Fitting a nanobody to an HTH hxlR-type protein

The target, an HTH hxlR-type domain-containing protein from Actinomycetes, poses a problem of mixed chemistry. Exposed prolines and aliphatic side chains offer nonpolar surface to cover, but they lie among charged groups that are costly to bury without a partner. A binder has to accommodate both.

Target sequence: MGNMPARRTYAEQGDACATAHAIELLGDRWTYPIVRELMLAPKRFGELESGLRGITPAVLTARLRTLETTGLVRRATIPPPSNVAVYELTDWARELEPTLAALGRWAHGSPTRTIDGAGLTPDGAVQSMTSMAPRVPVEPAIEMQLHLFDARLERPVGYDYALSWDPAGLRIIRGRNPLATTTLRADSSEWAMILHAAQPLAGSGVEVEGDVALIERIVALIQG

Starting nanobody: QVQLVESGGGLVQAGGSLRLSCAASGFTFRFSDFYWYRQAPGKEREWVAAITAFEGETEYADSVKGRFTISRDNAKNTVYLQMNSLKPEDTAVYYCYVYGRQTYWGQGTQVTVSA

Backbone model:
């Protein structure tokens, strides 16, 4: 039962444009959030549901089936002994990352966009850092720990991320960075404003254990 | 593109040793968790050992604990499995597996332990 009424595709209406096809692929309001959640790691159904505020299990099930059919998502099984079913992006879907970043930059100037009360989840902020970071070599390598939480929630859960930036680029993953001696603890929306909207680090609610100059360097690198 | 290439398999007498290598490319090696799995003829693929990202915490299946050692060399983008005190029951195709932003399998390398 989860099928929406069929609608004619652009191609079925005679439009051969590849961009029109791309709009078809990405046009559901949950497609981008699902793709974003899967950029960092494969996830179980419950992990996806938890990261997608307001989605129901029935809607998530239907969207994942569509994304599998269109070749953006595939199922995988974490092999024994875990035997856990997960969803992951296909290699083709990962090619969307720079395209989605460009769409975000363009939409930033939208005259109808409001950000009152809006923000980013911890995974959203990390994905934004990864997408927007310049591809510049960094020597010596930066090793850092991020702990981000979403202060918009009544009982925010913090998430830990290992951050490395070296000549091969910026990489951020879920987990602990055993090489890090500097830790940033922040609300994810505030951290994103510091990185992308020139909010000052000084006087913010960001907490730093270790080398504040390292944080300032990361901010400067992303702001360019 | 991601590549995992196992090597070092072969024929060995029971009680002997082998060292397997998994050379990795196409992704950031030091951020990834690596696993060794094996598959004997007619059996399901089973987990053997794991090593976490960076300096690597290790875990082992009970059947190989004390005999096998997983390690990683982040400078060479290579994961190793040192297999000592080999038994005929260790005969299998051994696979390298990475869990990171996506999951990938190597092609496998055959280990045969004769009685």
């Amino acid at each position: 039962m989860g099928n929406m009424p069929a609608r004619r595709t652009y191609a079925e209406q005679g439009d051969a444009c590849a961009t029109a096809h791309a709009i078809e692929l990405l046009g559901d309001r949950w497609t981008y959030p699902i793709v974003r959640e899967l950029m960092l790691a494969p996830k179980r159904f419950g992990e996806l549901e938890s990261g997608l505020r307001g989605i129901t299990p029935a809607v998530l099930t239907a969207r994942l089936r569509t994304l599998e059919t269109t070749g953006l998502v595939r199922r995988a099984t974490i092999p024994p002994p875990s035997n856990v079913a997960v969803y992951e992006l296909t290699d083709w879907a990962r090619e969307l990352e720079p395209t989605l970043a460009a769409l975000g930059r363009w939409a930033h100037g939208s005259p109808t966009r409001t950000i009152d009360g809006a923000g980013l989840t911890p995974d959203g902020a990390v994905q934004s850092m990864t997408s927007m970071a310049p591809r510049v070599p960094v020597e010596p390598a930066i090793e850092m720990q991020l702990h981000l939480f979403d202060a918009r929630l009544e009982r925010p859960v913090g998430y830990d991320y290992a951050l490395s930036w070296d000549p091969a680029g910026l990489r951020i993953i879920r987990g602990r960075n055993p090489l890090a001696t500097t830790t940033l603890r922040a609300d994810s929306s505030e951290w994103a404003m510091i990185l992308h909207a020139a909010q000052p680090l000084a006087g913010s609610g960001v907490e730093v254990e270790g080398d504040v100059a390292l944080i300032e360097r990361i901010v400067a690198l992303i702001q360019g | 593109q991601v590549q995992l290439v196992e090597s070092g398999g072969g024929l060995v007498q029971a009680g002997g040793s082998l060292r397997l290598s998994c050379a990795a490319s196409g992704f950031t090696f030091r951020f990834s968790d690596f696993y060794w799995y094996r598959q004997a003829p007619g059996k399901e693929r089973e987990w053997v050992a794991a090593i976490t990202a960076f300096e690597g915490e290790t875990e082992y299946a009970d059947s190989v604990k004390g005999r096998f050692t997983i390690s990683r060399d982040n400078a060479k983008n290579t994961v190793y499995l040192q297999m000592n005190s080999l038994k005929p029951e260790d005969t299998a195709v051994y696979y390298c597996y990475v869990y990171g932003r996506q999951t990938y399998w190597g092609q496998g390398t055959q280990v045969t332990v004769s009685a």

All structures and binding outcomes here are computational estimates, and none has been measured. Numbering runs sequentially along each chain and follows no antibody scheme. Substitutions are always in the nanobody, and each mutant is compared with its parent, the best design so far.

The first mutant combines F54->T in CDR2 with Y97->N and G100->L in CDR3, and is predicted to bind far worse. In the parent, F54 rests against target A162, N177 and P178, Y97 covers target P79, and G100 skims target L40 to P42. Removing rings from beside prolines plausibly costs nonpolar contact, but the mutant cannot be placed reliably.

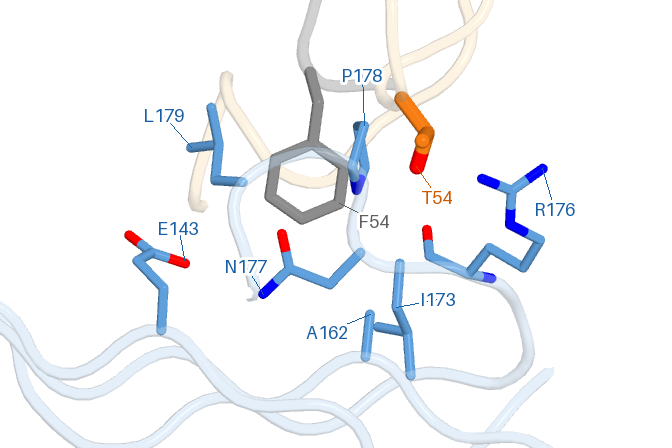
F54->T overlaid on the parent's pose near target A162, N177 and P178, with the old side chain gray, the new one orange and target residues blue. Only one of the repeated predictions is pictured each time, with dashes for its possible hydrogen bonds; the description keeps to bonds found in a majority of the models.

F31->L in CDR1, together with R101->T in CDR3, is predicted to diminish binding. F31 lies against target R171 and I173, while R101 hydrogen-bonds to the backbone of target M39 and forms a salt bridge with target E97. Shorter side chains may miss these partners, though their positions are uncertain.

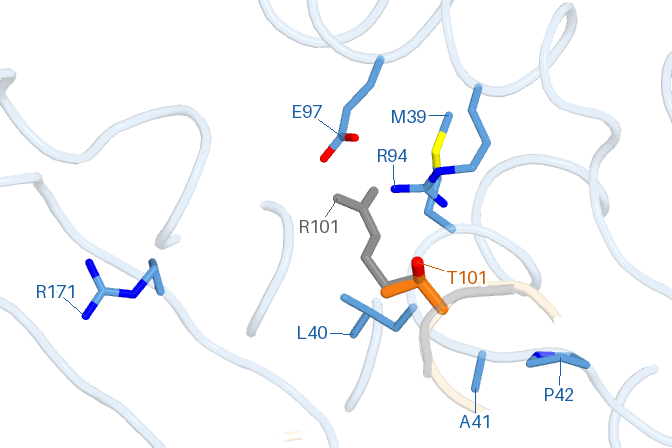
R101->T near target M39, R94 and E97.

Pairing R101->Y with Y104->F in CDR3 comes out behind in the prediction. Tyrosine cannot replace the arginine's salt bridge, and phenylalanine lacks the hydroxyl that suits Y104 to hydrogen bonding with target D91. With no dependable structure, either loss could be responsible.

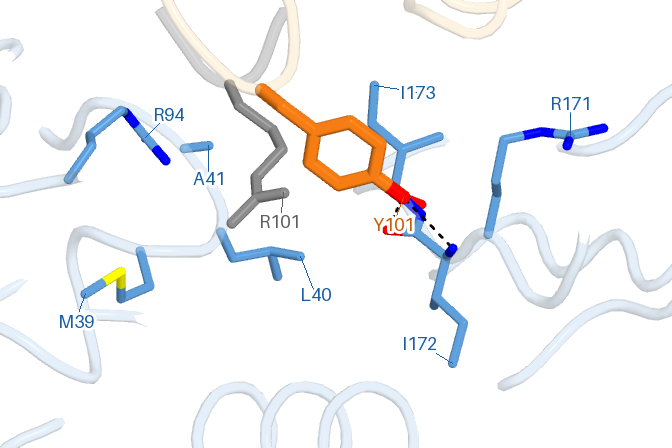
R101->Y near target M39, L40 and R94.

The CDR3 substitutions T103->R and Y104->D give worse predicted binding. The parent's T103 hydrogen-bonds to target R74 and E88. The new geometry is unresolved, but arginine near target R74 and aspartate near target D91 could each meet a like charge.

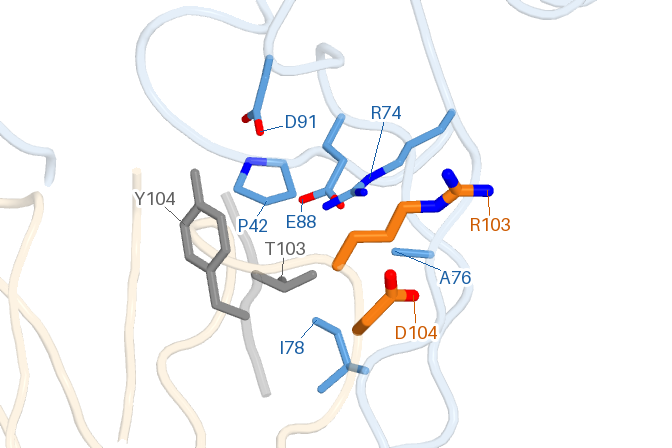
T103->R and Y104->D overlaid on the parent's pose near target R74, E88 and D91.

With F54->S and T103->K, the nanobody is predicted to bind worse. Serine probably gives up the ring's coverage of target P178, and lysine may disturb the hydrogen bonding to target E88 despite its complementary charge. The model is too uncertain to confirm either idea.

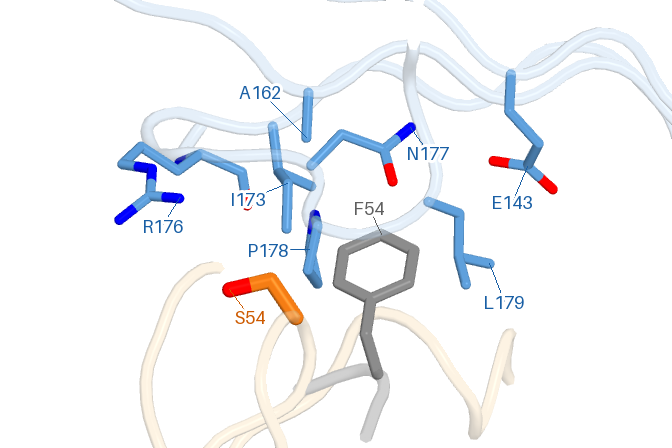
F54->S overlaid on the parent's pose near target A162, N177 and P178.

R30->I in CDR1, combined with F54->Y, falls behind in the prediction. R30 only grazes target E143, S164 and L179, although its charge may still attract the glutamate. Tyrosine keeps the ring at 54 but adds a hydroxyl that needs room. No trustworthy placement emerges to distinguish these effects.

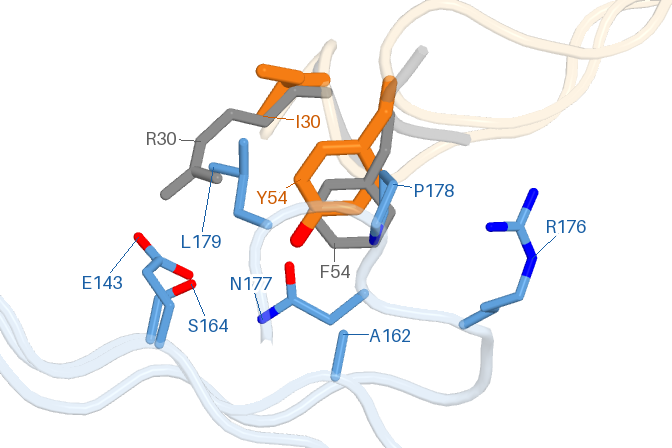
R30->I and F54->Y near target E143, S164 and P178.

Y99->W in CDR3 leaves predicted binding about the same. Tryptophan keeps the contacts with target P42 and I78 and reaches target V86, while framework Y37 and W47 settle against target P80. Added contact does not always bring a benefit, and the starting design remains the parent.

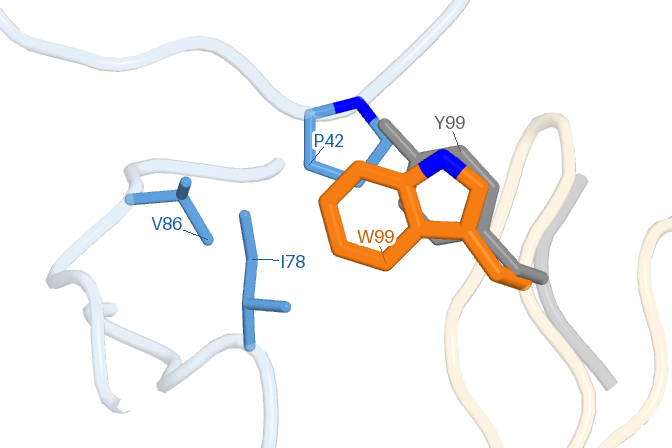
Y99->W beside target P42, I78 and V86.

Combining A50->S in CDR2 with Y99->L and R101->N is predicted to boost binding greatly. S50 gains a hydrogen bond to the backbone of target P80, and L99 still covers target P42 and I78. N101 gives up the arginine's links to target M39, L40 and E97, but keeps its backbone hydrogen bond to target R94 without holding a positive charge beside it. Nanobody Y35 and W47 also engage target P79, as W105 leaves it. The new bond and reduced repulsion may both help, though no substitution is isolated, and earlier mutants that removed R101 fell behind. This mutant becomes the parent.

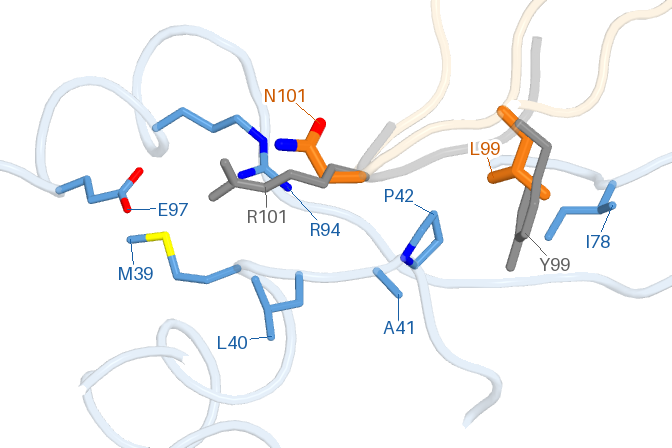
R101->N and Y99->L near target P42, I78, R94 and E97.

Y97->W alone comes out ahead in the prediction and is carried forward. The tyrosine's hydrogen bond to the backbone of target T77 disappears, contact with target P79 persists, and nanobody E59 now meets target P80. A broader aromatic face against proline appears to be worth more here than the hydroxyl.

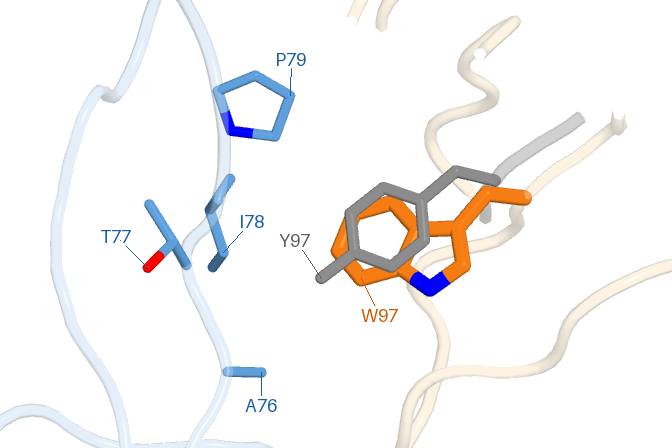
Y97->W beside target T77, I78 and P79.

The mutant carrying F31->M and G100->E is predicted to bind better. Flexible methionine retains target A162, S164, R171 and I173, losing only target L163. E100 makes just glancing contact, but puts a negative charge near target R171. That attraction is a plausible contributor, although the contacts do not clearly explain the gain. Both substitutions are kept.

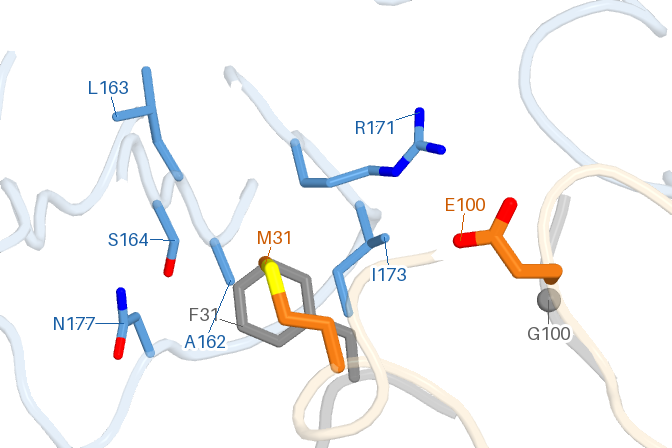
F31->M and G100->E near target A162, R171 and I173.

S32->A in CDR1 and F54->W together are predicted to boost binding. Where the parent's F54 reaches only target P178, tryptophan spans target N177, P178 and L179. Wider coverage is the likelier cause, since position 32 has no lasting contact before or after, but alanine could influence the loop's shape. Both pass into the new parent.

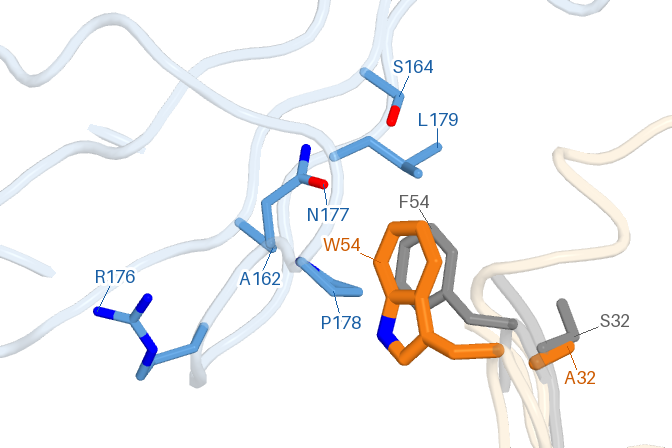
F54->W and S32->A with target N177, P178 and L179.

Y104->H diminishes predicted binding. Tyrosine brushes target D91 and R94, whereas histidine holds no consistent contact, and nanobody Q102 loses touch with target E88. Even a peripheral residue may help position its neighbors.

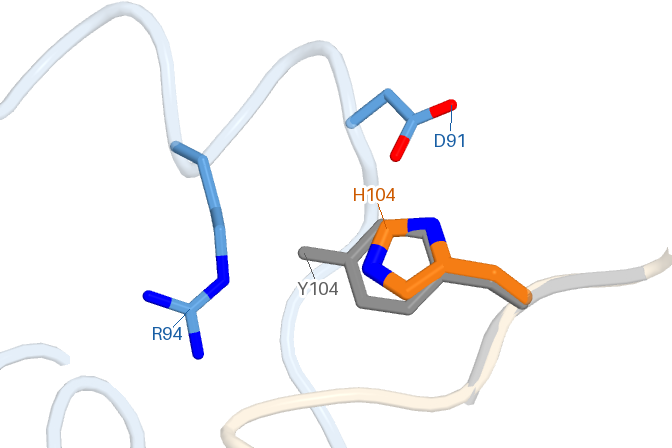
Y104->H near target D91 and R94.

R30->D with W97->T comes out far behind in the prediction. In this parent, R30 forms salt bridges with target E143 and D166 and a hydrogen bond with target S164, while W97 covers target I78 and P79. The mutant's arrangement is uncertain, but aspartate would face acidic residues and threonine would offer much less surface.

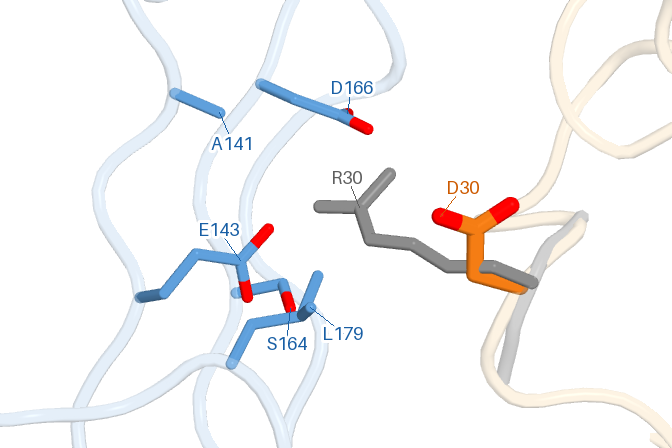
R30->D overlaid on the parent's pose near target E143, S164 and D166.

A mutant with Y35->L in CDR1 and Y104->W is predicted to bind far worse. Leucine still meets target P79, and tryptophan only skims target D91. However, nanobody S50, T52 and E59 lose their hold on target P80 and P81, which suggests that the cost arises from a shifted fit around the proline loop.

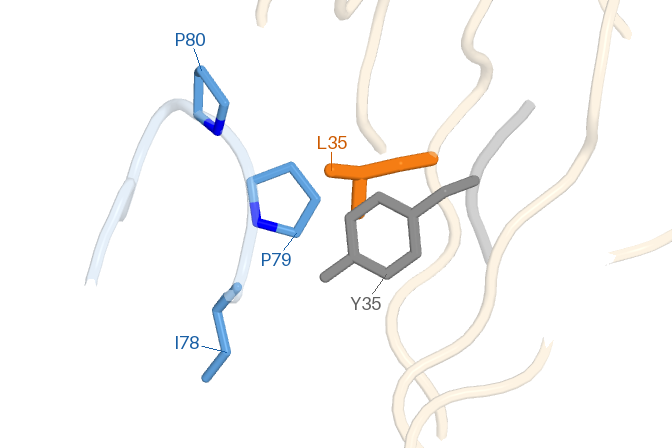
Y35->L beside target I78, P79 and P80.

T28->V in CDR1 comes out roughly level in the prediction. Both side chains lie against target R171, so the hydroxyl seems dispensable. Contacts gained elsewhere, including a backbone hydrogen bond from E100 to that arginine, bring no clear advantage, and the parent keeps threonine.

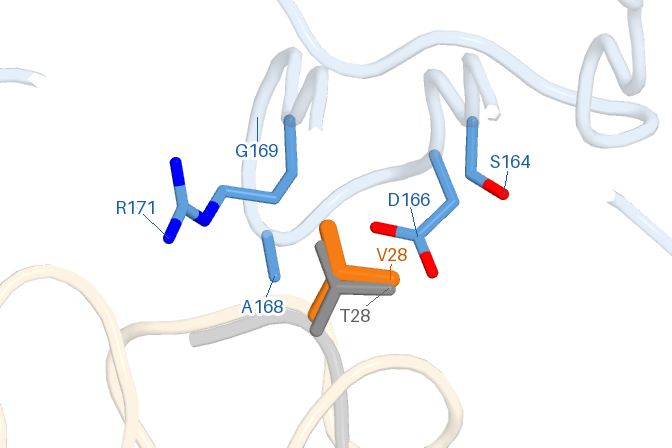
T28->V near target D166 and R171.

Q102->Y in CDR3 is predicted to diminish binding. Glutamine hydrogen-bonds to target D91 and R94, whereas tyrosine merely leans on target M39 and R94. Neighboring N101 and T103 also lose backbone hydrogen bonds to target R94 and R74, respectively. An amide that both donates and accepts seems better suited to this network than a bulky ring.

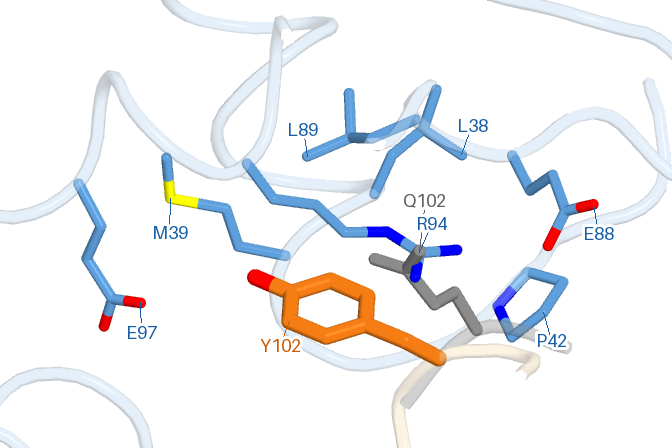
Q102->Y near target M39, E88 and R94.

Predicted binding is far worse with Y35->M and W54->K. Methionine leaves target P79 and only grazes target P80. Lysine gives up the tryptophan's coverage of target N177 to L179 and brings positive charge close to target R176. Lost aromatic surface and repulsion probably both contribute.

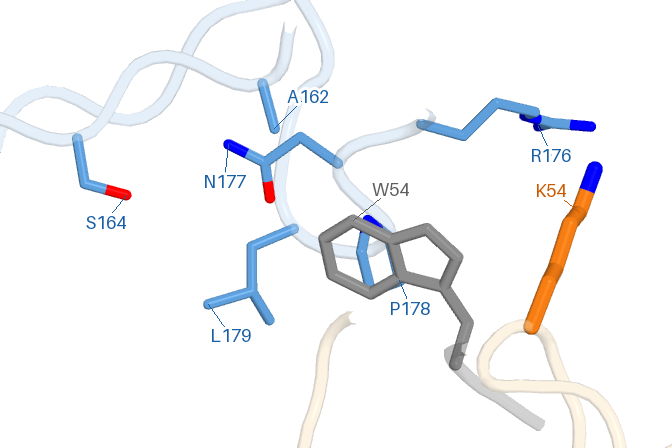
W54->K near target R176, N177, P178 and L179.

S50->G and T52->S in CDR2, along with E100->R, are predicted to diminish binding sharply. The smaller residues lose the hydrogen bond to target P80 and the contact with target P81. In this parent E100 forms a salt bridge with target R171, which arginine cannot preserve, and nanobody R30 loses its salt bridges too. Any of these losses could matter.

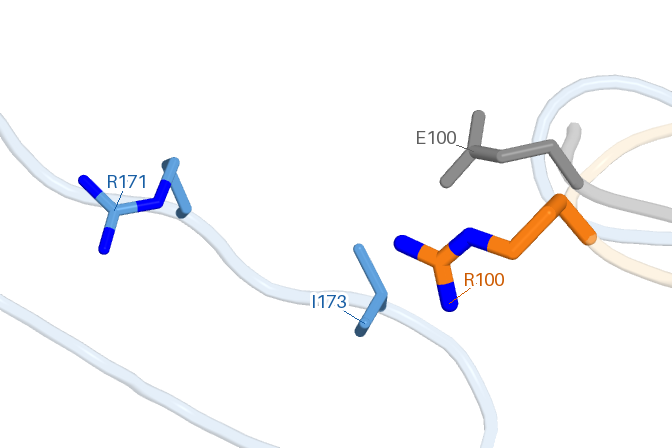
E100->R near target R171 and I173.

The best design overall carries F31->M, S32->A, A50->S, F54->W, Y97->W, Y99->L, G100->E and R101->N. It is predicted to bind far better than the starting nanobody, and its interface is modelled with confidence.

Final sequence: QVQLVESGGGLVQAGGSLRLSCAASGFTFRMADFYWYRQAPGKEREWVASITAWEGETEYADSVKGRFTISRDNAKNTVYLQMNSLKPEDTAVYYCWVLENQTYWGQGTQVTVSA

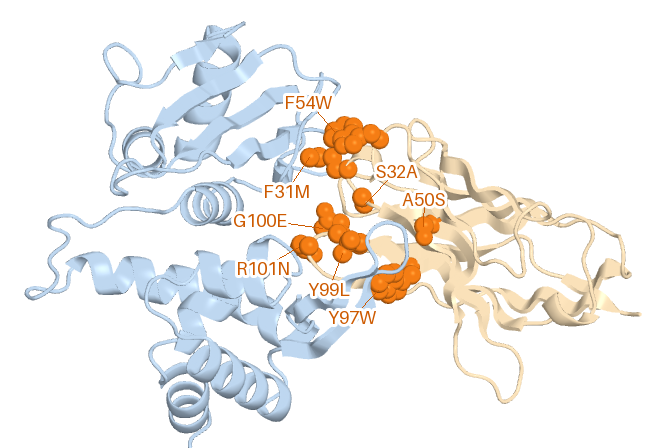
The final complex, with the target pale blue, the nanobody pale orange and side chains that differ from the start as orange spheres.

For this target, the predictions favor aromatic faces against prolines: nanobody Y35, Y37, W47 and W97 around target P79, and W54 over target P178. Nanobody S50, T52 and E59 complete the hold on target P80 and P81, with serine supplying a hydrogen bond. Aliphatic side chains suffice at nanobody positions 31 and 99.

On the polar surface, they favor matched charges, with R30 facing target E143 and D166 and E100 facing target R171. Neutral hydrogen-bonding residues at 101 to 103 suit the mixed charges of target R74, E88, D91 and R94, and tyrosine remains preferred at 104. The predictions argue against reversing the charges at 30 and 100, placing a ring at 102, or replacing the rings at 35, 54 and 97 with smaller or charged side chains. Most of these preferences are inferred from combined substitutions, so they are less certain than the single comparisons that favor W97, Q102 and Y104.